# Reshaping a minibinder against phage antitermination protein Q

The target is phage antitermination protein Q.

Target sequence: MKFELETLLEWWADWSAKREDNGLGFGCSRFNRLMASGELPPRDDFRVLLPYGVDGDGIGSLVDQAICRLNPNRRQVIMVEYQRIGTQEAKAKALGITRKAYERRLSNARLNLVADLSVKKLLKAY

Starting binder: SAELERLNEGHLRRIRTSRNPRRAYHSGKFVTELLIVKARQQGDRAAVAQLERSLRELERAYRRRQ

Computed backbone of the complex, before any changes:
């Protein structure tokens, strides 16, 4: 069985939103909050455990860190694509770029993520 | 199992009612696919069959939201 990057990123967005709703913040939001305040809560405060010992928070954190390793433009496009509702045209307009430029940046961001060693290992979890 | 059934019911409910059915579907799909891998590794053929049915149900629910 192969995992698709798209399903992983949509799951990450969902995981990230749930922790945001509980006041913890995630990914680049959590990173930005750290940069502003200098403190983060312990990550084990909200653990997502699934059957068969699957560690959902471990997976979410792994993807989150990979997204934070992207350059700022690629990170922004990932955040907008997966954390906002709307068409790619609306999302591109919100960023002040063409839809074609938006699609190109998103494609490059996805290529960077697939090449990330941690994400690559996760996608090979057969 | 009852736990796997409750999990799938939660995924289906989200796909059917969410303002973002795409995220609900892909999120539930990821979890279900991961559990299939784990169930196969443990030789739990009944759980694999149950989870494979769940995956098809998720896809059908998503197509209805399209």

All structures and outcomes here are computed rather than measured, with each effect judged by comparing predicted interfaces.

## Step 1: F30Y, L34M and I36S

With F30Y, L34M and I36S in its second helix, the binder ranks about level with its parent, the starting design. Y30 fills the same largely hydrophobic pocket as F30, formed by target F3, T7, L8, W11 and I59. M34 keeps the leucine's contacts with target F3 and V54, while the small S36 lets go of target M1. The preserved aromatic ring may explain why the set is tolerated, though opposing effects could also cancel. None is kept.

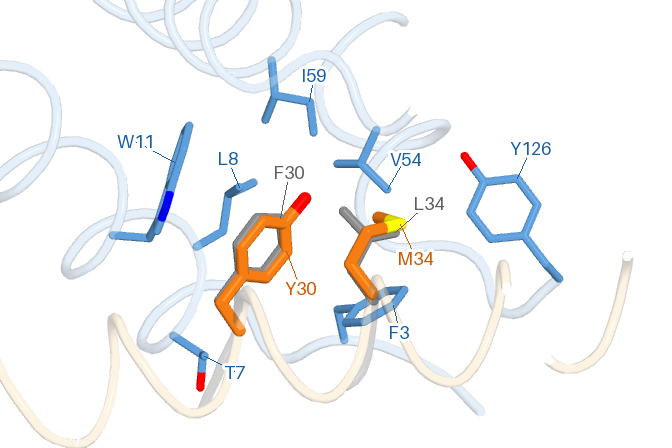
F30Y and L34M near target F3, W11, V54 and I59, with old side chains in gray, new ones in orange and target residues in blue. In every panel, a dashed line is a polar contact in that particular model; the text counts only contacts that most of the models share.

## Step 2: A47V

A47V, in the binder's third helix, raises predicted affinity. Alanine only grazes Y52 in a target loop, whereas valine rests against it. The added methyl groups probably fill a gap beside the aromatic ring. Elsewhere, binder R22 settles against target E6 and binder N20 loses target I85. This variant becomes the parent.

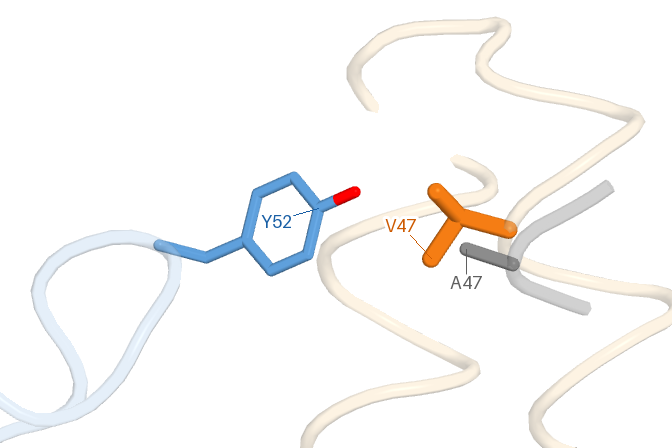
A47V beside target Y52.

## Step 3: E33Q

E33Q, in the second helix, leaves predicted affinity essentially unchanged. Glutamine lies against target M1 and F3 just as glutamate does. Both side chains are polar and similar in shape, so the negative charge itself appears to contribute little. The parent keeps E33.

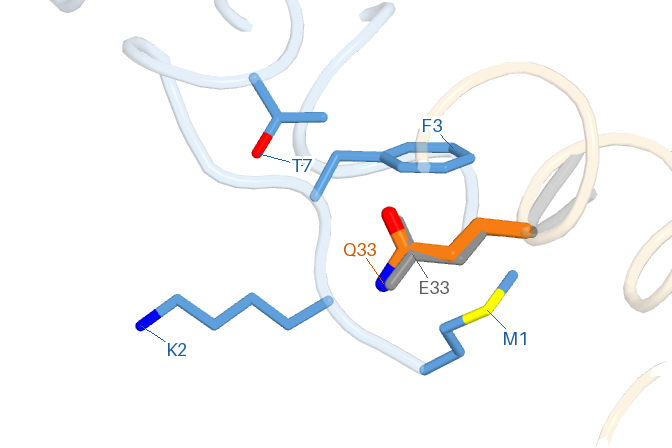
E33Q with target M1, K2, F3 and T7.

## Step 4: N20R

The design ranks better with N20R, in the loop before the second helix. The parent's asparagine has no lasting contact with the target. Arginine hydrogen-bonds to the backbone of target Q83 and lies against target I85. Its long stem and hydrogen-donating tip seem well suited to reaching this patch. R20 is carried forward.

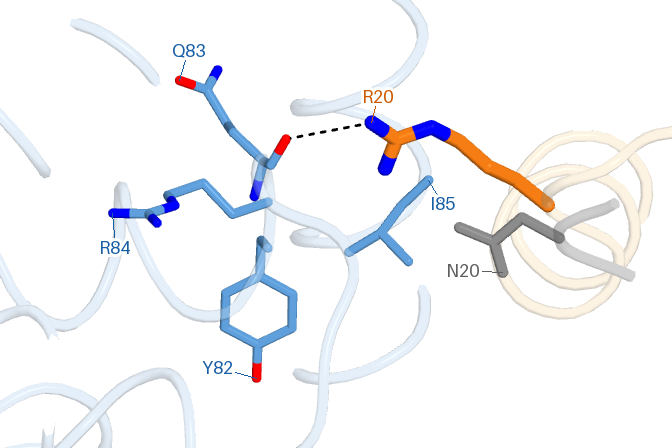
N20R with target Y82, Q83, R84 and I85.

## Step 5: V37M

V37M, in the second helix, lowers predicted affinity. Valine touches target M1, while the longer methionine meets target Y126 instead. Both are hydrophobic, but a flexible side chain reaching for Y126 may be a poor exchange for a compact one beside M1. The parent stays as it is.

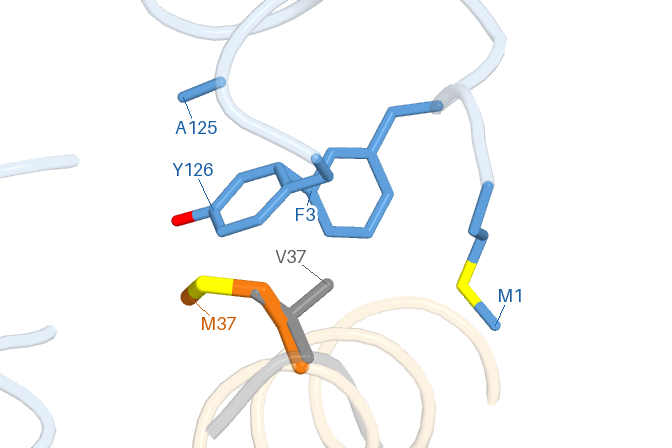
V37M among target M1, F3, A125 and Y126.

## Step 6: E3R, H11L and V37M

When E3R and H11L in the first helix are combined with V37M, predicted affinity rises. Binder R3 touches target P51 as the glutamate does, and neither L11 nor M37 holds a consistent target contact. The gains appear elsewhere: binder K29 forms a salt bridge with target E4, binder H26 reaches target E6, and binder F30 reaches target G56. Binder R14 also no longer sits near the like-charged target K18, although binder S27 loses target W11 and K29 loses target T7.

Since V37M alone ranks worse, the first-helix changes probably supply the benefit, perhaps through helix stability or charge, but neither can be credited individually. All three substitutions enter the parent.

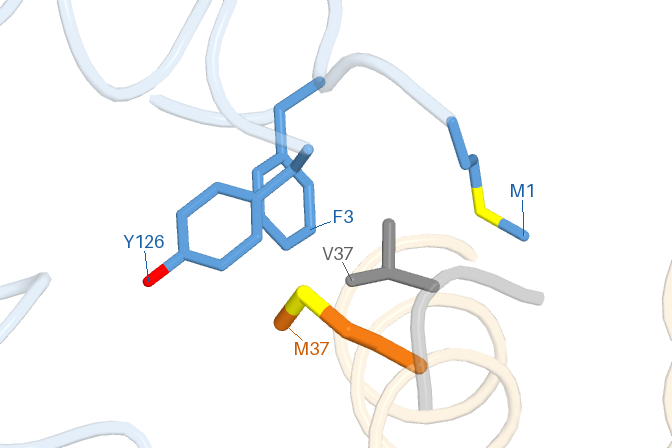
V37M with target M1, F3 and Y126.

## Step 7: V47A

Restoring the third helix's alanine with V47A makes the design rank far worse. The snug contact with target Y52 dwindles to a graze. The contacts just gained by binder H26, K29 and F30 also vanish, and binder R14 again approaches target K18. New hydrogen bonds from binder R3 and R23 to the target backbone evidently do not compensate. Together with step 2, this suggests that valine against Y52 helps seat the wider interface. V47 stays.

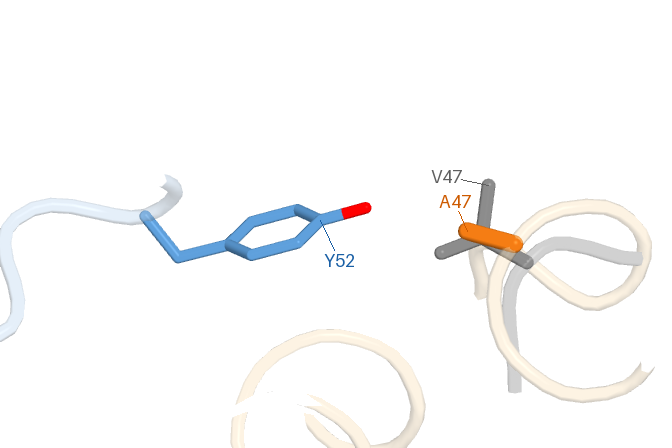
V47A beside target Y52.

## Step 8: R22Q, R23F and A39F

R22Q, R23F and A39F, all in the second helix, send predicted affinity sharply down. In the parent, R22 forms salt bridges with target E6, E10 and E81. Binder R23 lies across target A13 and D14 and hydrogen-bonds to the backbone of target Y82, while binder A39 just brushes target Y52. The variant cannot be placed reliably on the target, so its contacts are unknown. Removing arginines that face an acidic surface is a plausible cause, but the bulk of F39 could contribute too. The set is discarded.

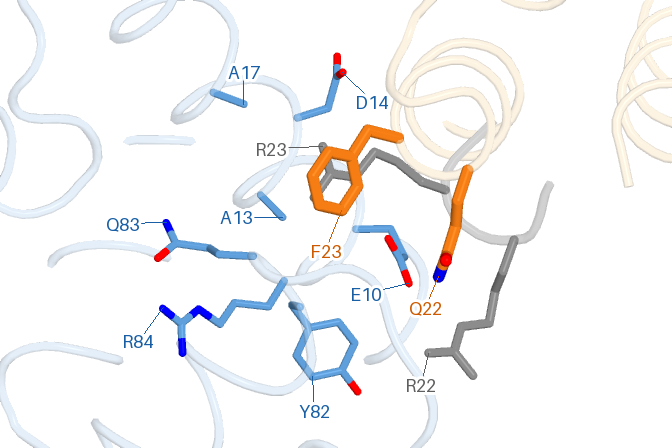
R23F and R22Q with target E10, A13, D14 and Y82.

## Step 9: R23Y

R23Y on its own ranks far worse than the parent. No dependable binding arrangement emerges, so only the arginine's contacts offer a clue. Tyrosine can donate a hydrogen bond, but it has neither a positive charge to set beside target D14 nor a flexible stem to reach the backbone of target Y82. Either shortfall may matter, and R23 is retained.

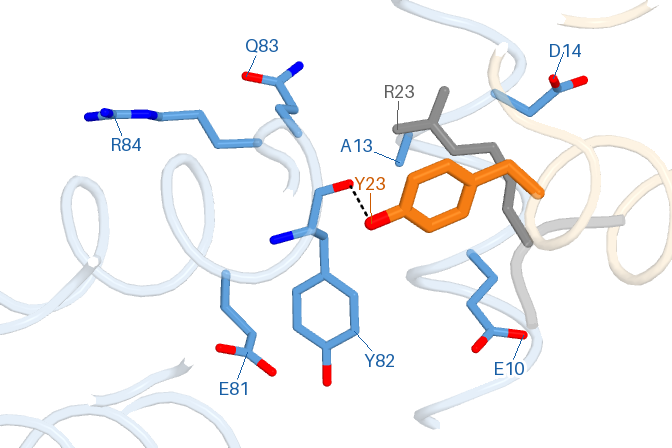
R23Y with target E10, A13, D14, E81 and Y82.

## Step 10: R19E

The ranking barely moves with R19E, a charge reversal in the binder's first loop. Arginine has no regular partner on the target here. Glutamate picks up a contact with target I85, and binder R3 gains a hydrogen bond to the backbone of target L49. Extra contacts therefore need not raise predicted affinity. The substitution is not adopted.

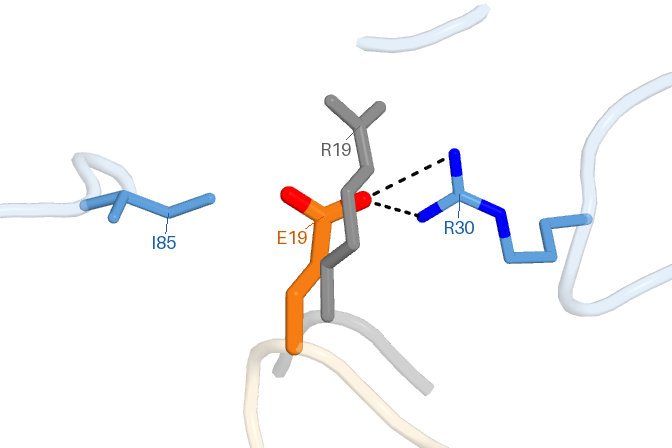
R19E with target R30 and I85.

## Step 11: R23L, E33F and R40M

With R23L, E33F and R40M along the second helix, predicted affinity falls. L23 still covers target A13 and D14 but cannot hydrogen-bond to target Y82. F33 keeps target M1 and F3 and adds Y126, while M40 loses the arginine's faint contact with M1. The binder shifts: its L4 and L35 leave target P51, and its R20 switches backbone partners from target Q83 to Y82. Losing R23 may be part of the cost, but the three effects cannot be separated. The parent is unchanged.

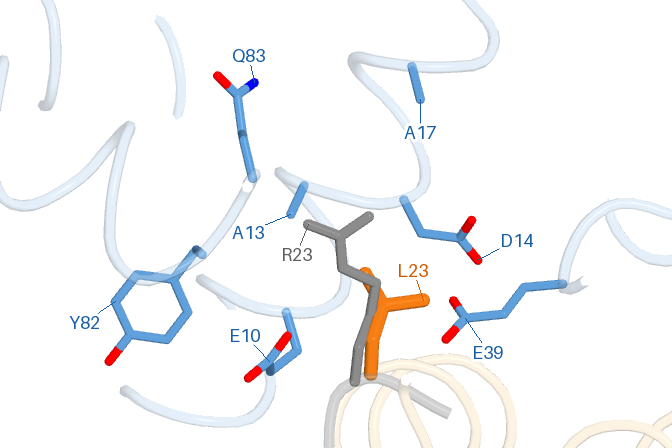
R23L with target E10, A13, D14 and Y82.

## Step 12: F30I

F30I, midway along the second helix, ranks worse. Isoleucine retains target F3, T7, W11 and I59 but does not reach L8 or G56. The binder also moves, pulling its L4 and L35 off target P51 and its L34 off target V54. Tyrosine preserves the pocket contacts in step 1, so this site seems to need the size and flat shape of an aromatic ring as well as hydrophobicity. F30 remains.

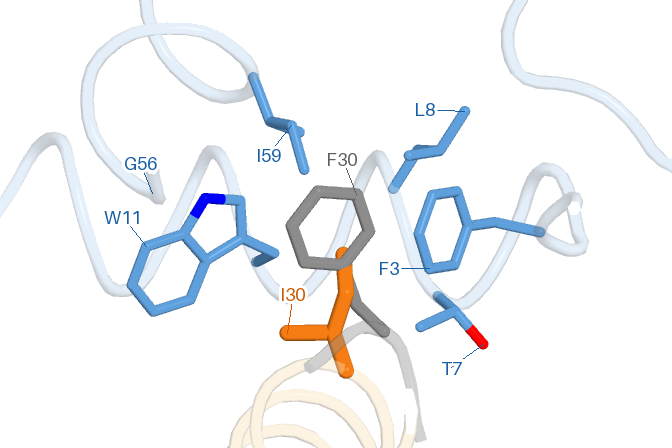
F30I among target F3, T7, L8, W11, G56 and I59.

## Step 13: H26Y

H26Y, a helical turn before F30, brings predicted affinity down. Tyrosine sits against target E6, T7 and E10 as histidine does, but the hydrogen bond to T7 is gone. Binder K29 also loses its salt bridge to target E4, and binder I36 and K38 part from target M1 and V54, respectively. The tyrosine hydroxyl probably projects too far to stand in for a histidine ring nitrogen. The parent keeps H26.

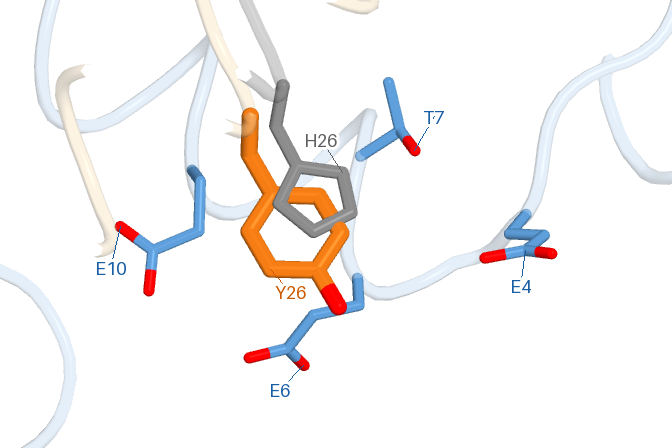
H26Y with target E4, E6, T7 and E10.

## Step 14: H26S

At the same position, H26S ranks far worse. The variant's placement is too uncertain for its contacts to be read. Serine is polar but probably too short to span target E6, T7 and E10. Set beside the smaller loss with tyrosine, this suggests that histidine supplies both a ring to cover the surface and a well-placed hydrogen bond. H26 again stays.

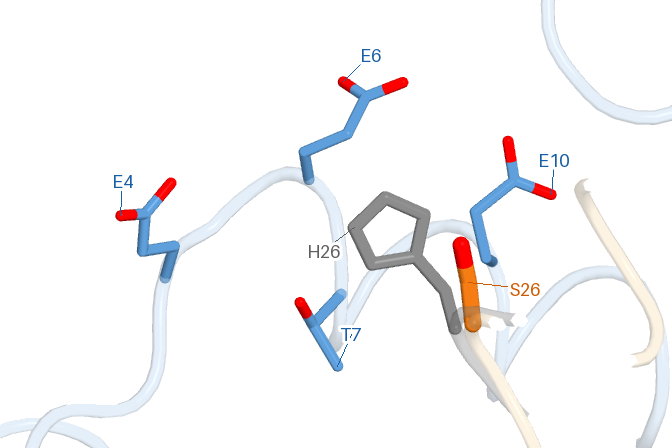
H26S with target E4, E6, T7 and E10.

## Step 15: S18Y

S18Y, in the first loop, leaves the design on a par with its parent. Neither side chain engages the target consistently. The binder nevertheless shifts, gaining a salt bridge from its R3 to target D45 and a contact from its L7 to target F46, while giving up some packing against target P51 and V54. These changes may offset one another, though the contacts do not explain the shift itself. S18 is kept.

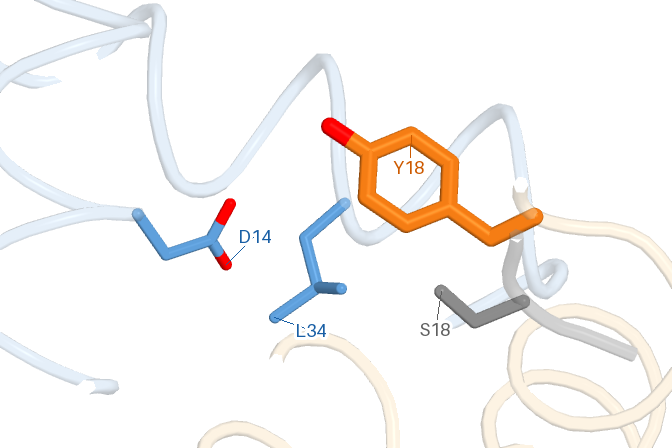
S18Y with target D14 and L34.

## Step 16: R20Y

With R20Y in the same loop, predicted affinity drops. Tyrosine keeps target I85 and adds target P42, but the hydrogen bond to the backbone of target Q83 disappears. Binder I36 also loses target M1. Both asparagine and tyrosine lack the Q83 bond and rank below arginine, which points to that bond, perhaps with the positive charge, as the useful feature. R20 stays in the parent.

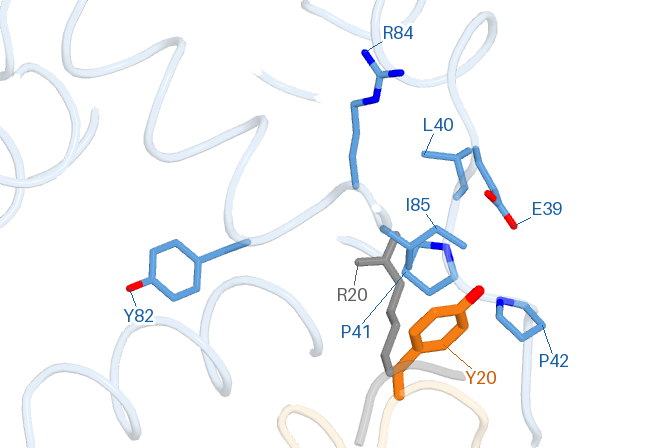
R20Y with target P42, Y82, R84 and I85.

## Step 17: R3N, S27Q and L34K

R3N in the first helix, with S27Q and L34K in the second, causes a large fall in predicted affinity. In the parent, R3 touches target P51, S27 hydrogen-bonds to target D14, and L34 rests on target V54. The variant yields no trustworthy complex. Glutamine may crowd a space that fits serine, and lysine brings a charge to a hydrophobic contact, but no single substitution can be blamed. All three are dropped.

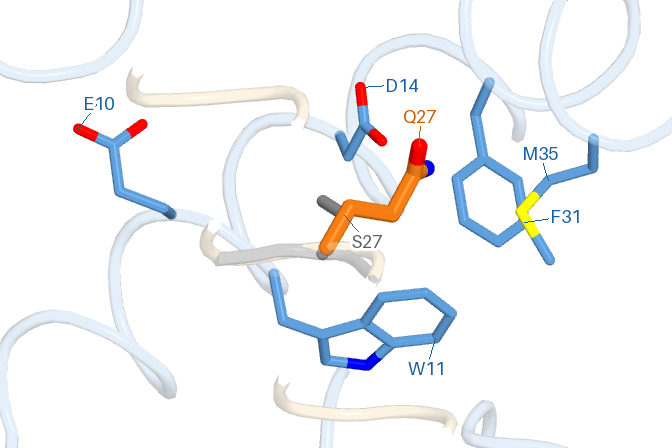
S27Q near target E10, W11 and D14, with the variant overlaid on the parent's pose.

## Step 18: R23I

R23I, early in the second helix, ranks far below the parent. Its position on the target cannot be established. Isoleucine removes both the charge beside target D14 and the group that bonds to target Y82. Leucine also lacks these yet still docks in step 11, so isoleucine's branch near the backbone may add a penalty in this helix, although the other substitutions in that step blur the comparison. R23 is retained.

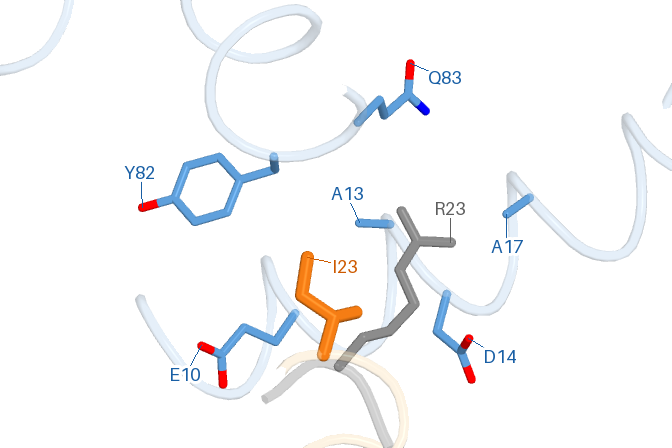
R23I with target E10, A13, D14 and Y82.

## Step 19: E33L

E33L, in the second helix, reduces predicted affinity. Leucine meets target M1 and F3 just as glutamate does, so the local contacts do not explain the loss. Elsewhere, binder L34 and L55 gain target Y126 and M1, while binder K38 and V47 lose target V54 and Y52. Given that glutamine is tolerated, a hydrophobic residue here may draw the binder toward the target's chain ends at the expense of the Y52 loop. The parent keeps E33.

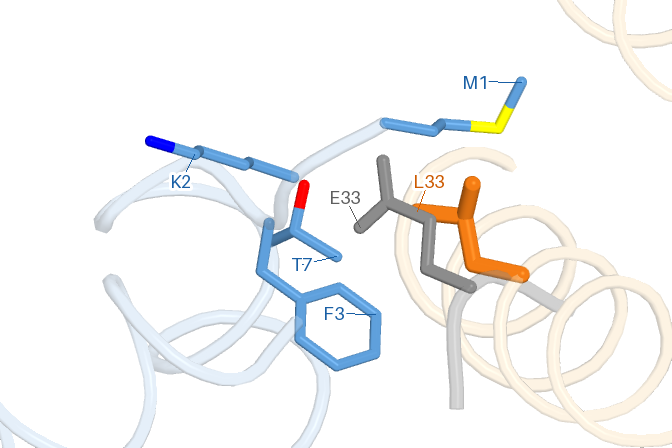
E33L with target M1, K2, F3 and T7.

## The resulting design

The best design is the parent established in step 6. It carries E3R, H11L, N20R, V37M and A47V, ranks far better than the starting binder, and has a confidently predicted interface.

Final binder: SARLERLNEGLLRRIRTSRRPRRAYHSGKFVTELLIMKARQQGDRAVVAQLERSLRELERAYRRRQ

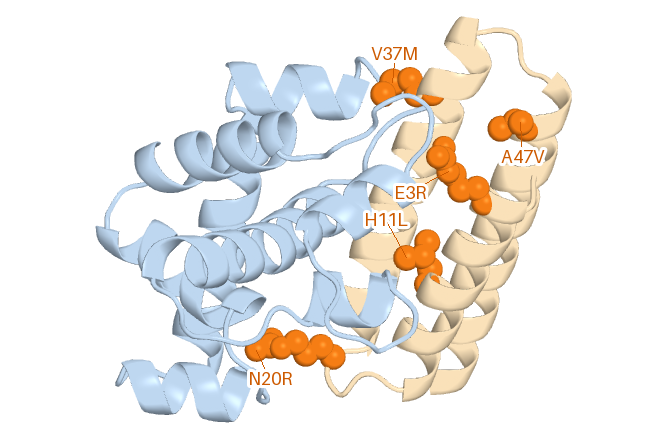
The whole final complex, with the target in pale blue, the binder in pale orange and side chains that differ from the start as orange spheres.

## What this target wants from a binder

The predictions favor a helix with an aromatic anchor at binder position 30, filling the pocket around target F3, L8, W11 and I59. Phenylalanine serves well, tyrosine is tolerated in combination, and isoleucine falls short.

Along the target's acidic helix, they favor histidine at binder position 26, bonded to target T7, and arginine at 23, lying over target D14 and reaching the Y82 backbone. Binder R22, bridging target E6, E10 and E81, and the small S27, bonded to target D14, also look worth keeping, though neither is changed alone.

At the edges, the predictions favor arginine at binder position 20 for target Q83 and I85, and valine at 47 against target Y52. Binder L4, L34 and L35 add hydrophobic contact along the target loop from P51 to V54. Binder position 33 does best with polar glutamate or glutamine, while loop positions 18 and 19 appear permissive.

The changes to avoid, as modelled, are aromatic or aliphatic replacements for binder R23, tyrosine at 20, serine or tyrosine at 26, leucine at 33, and smaller side chains at 30 or 47.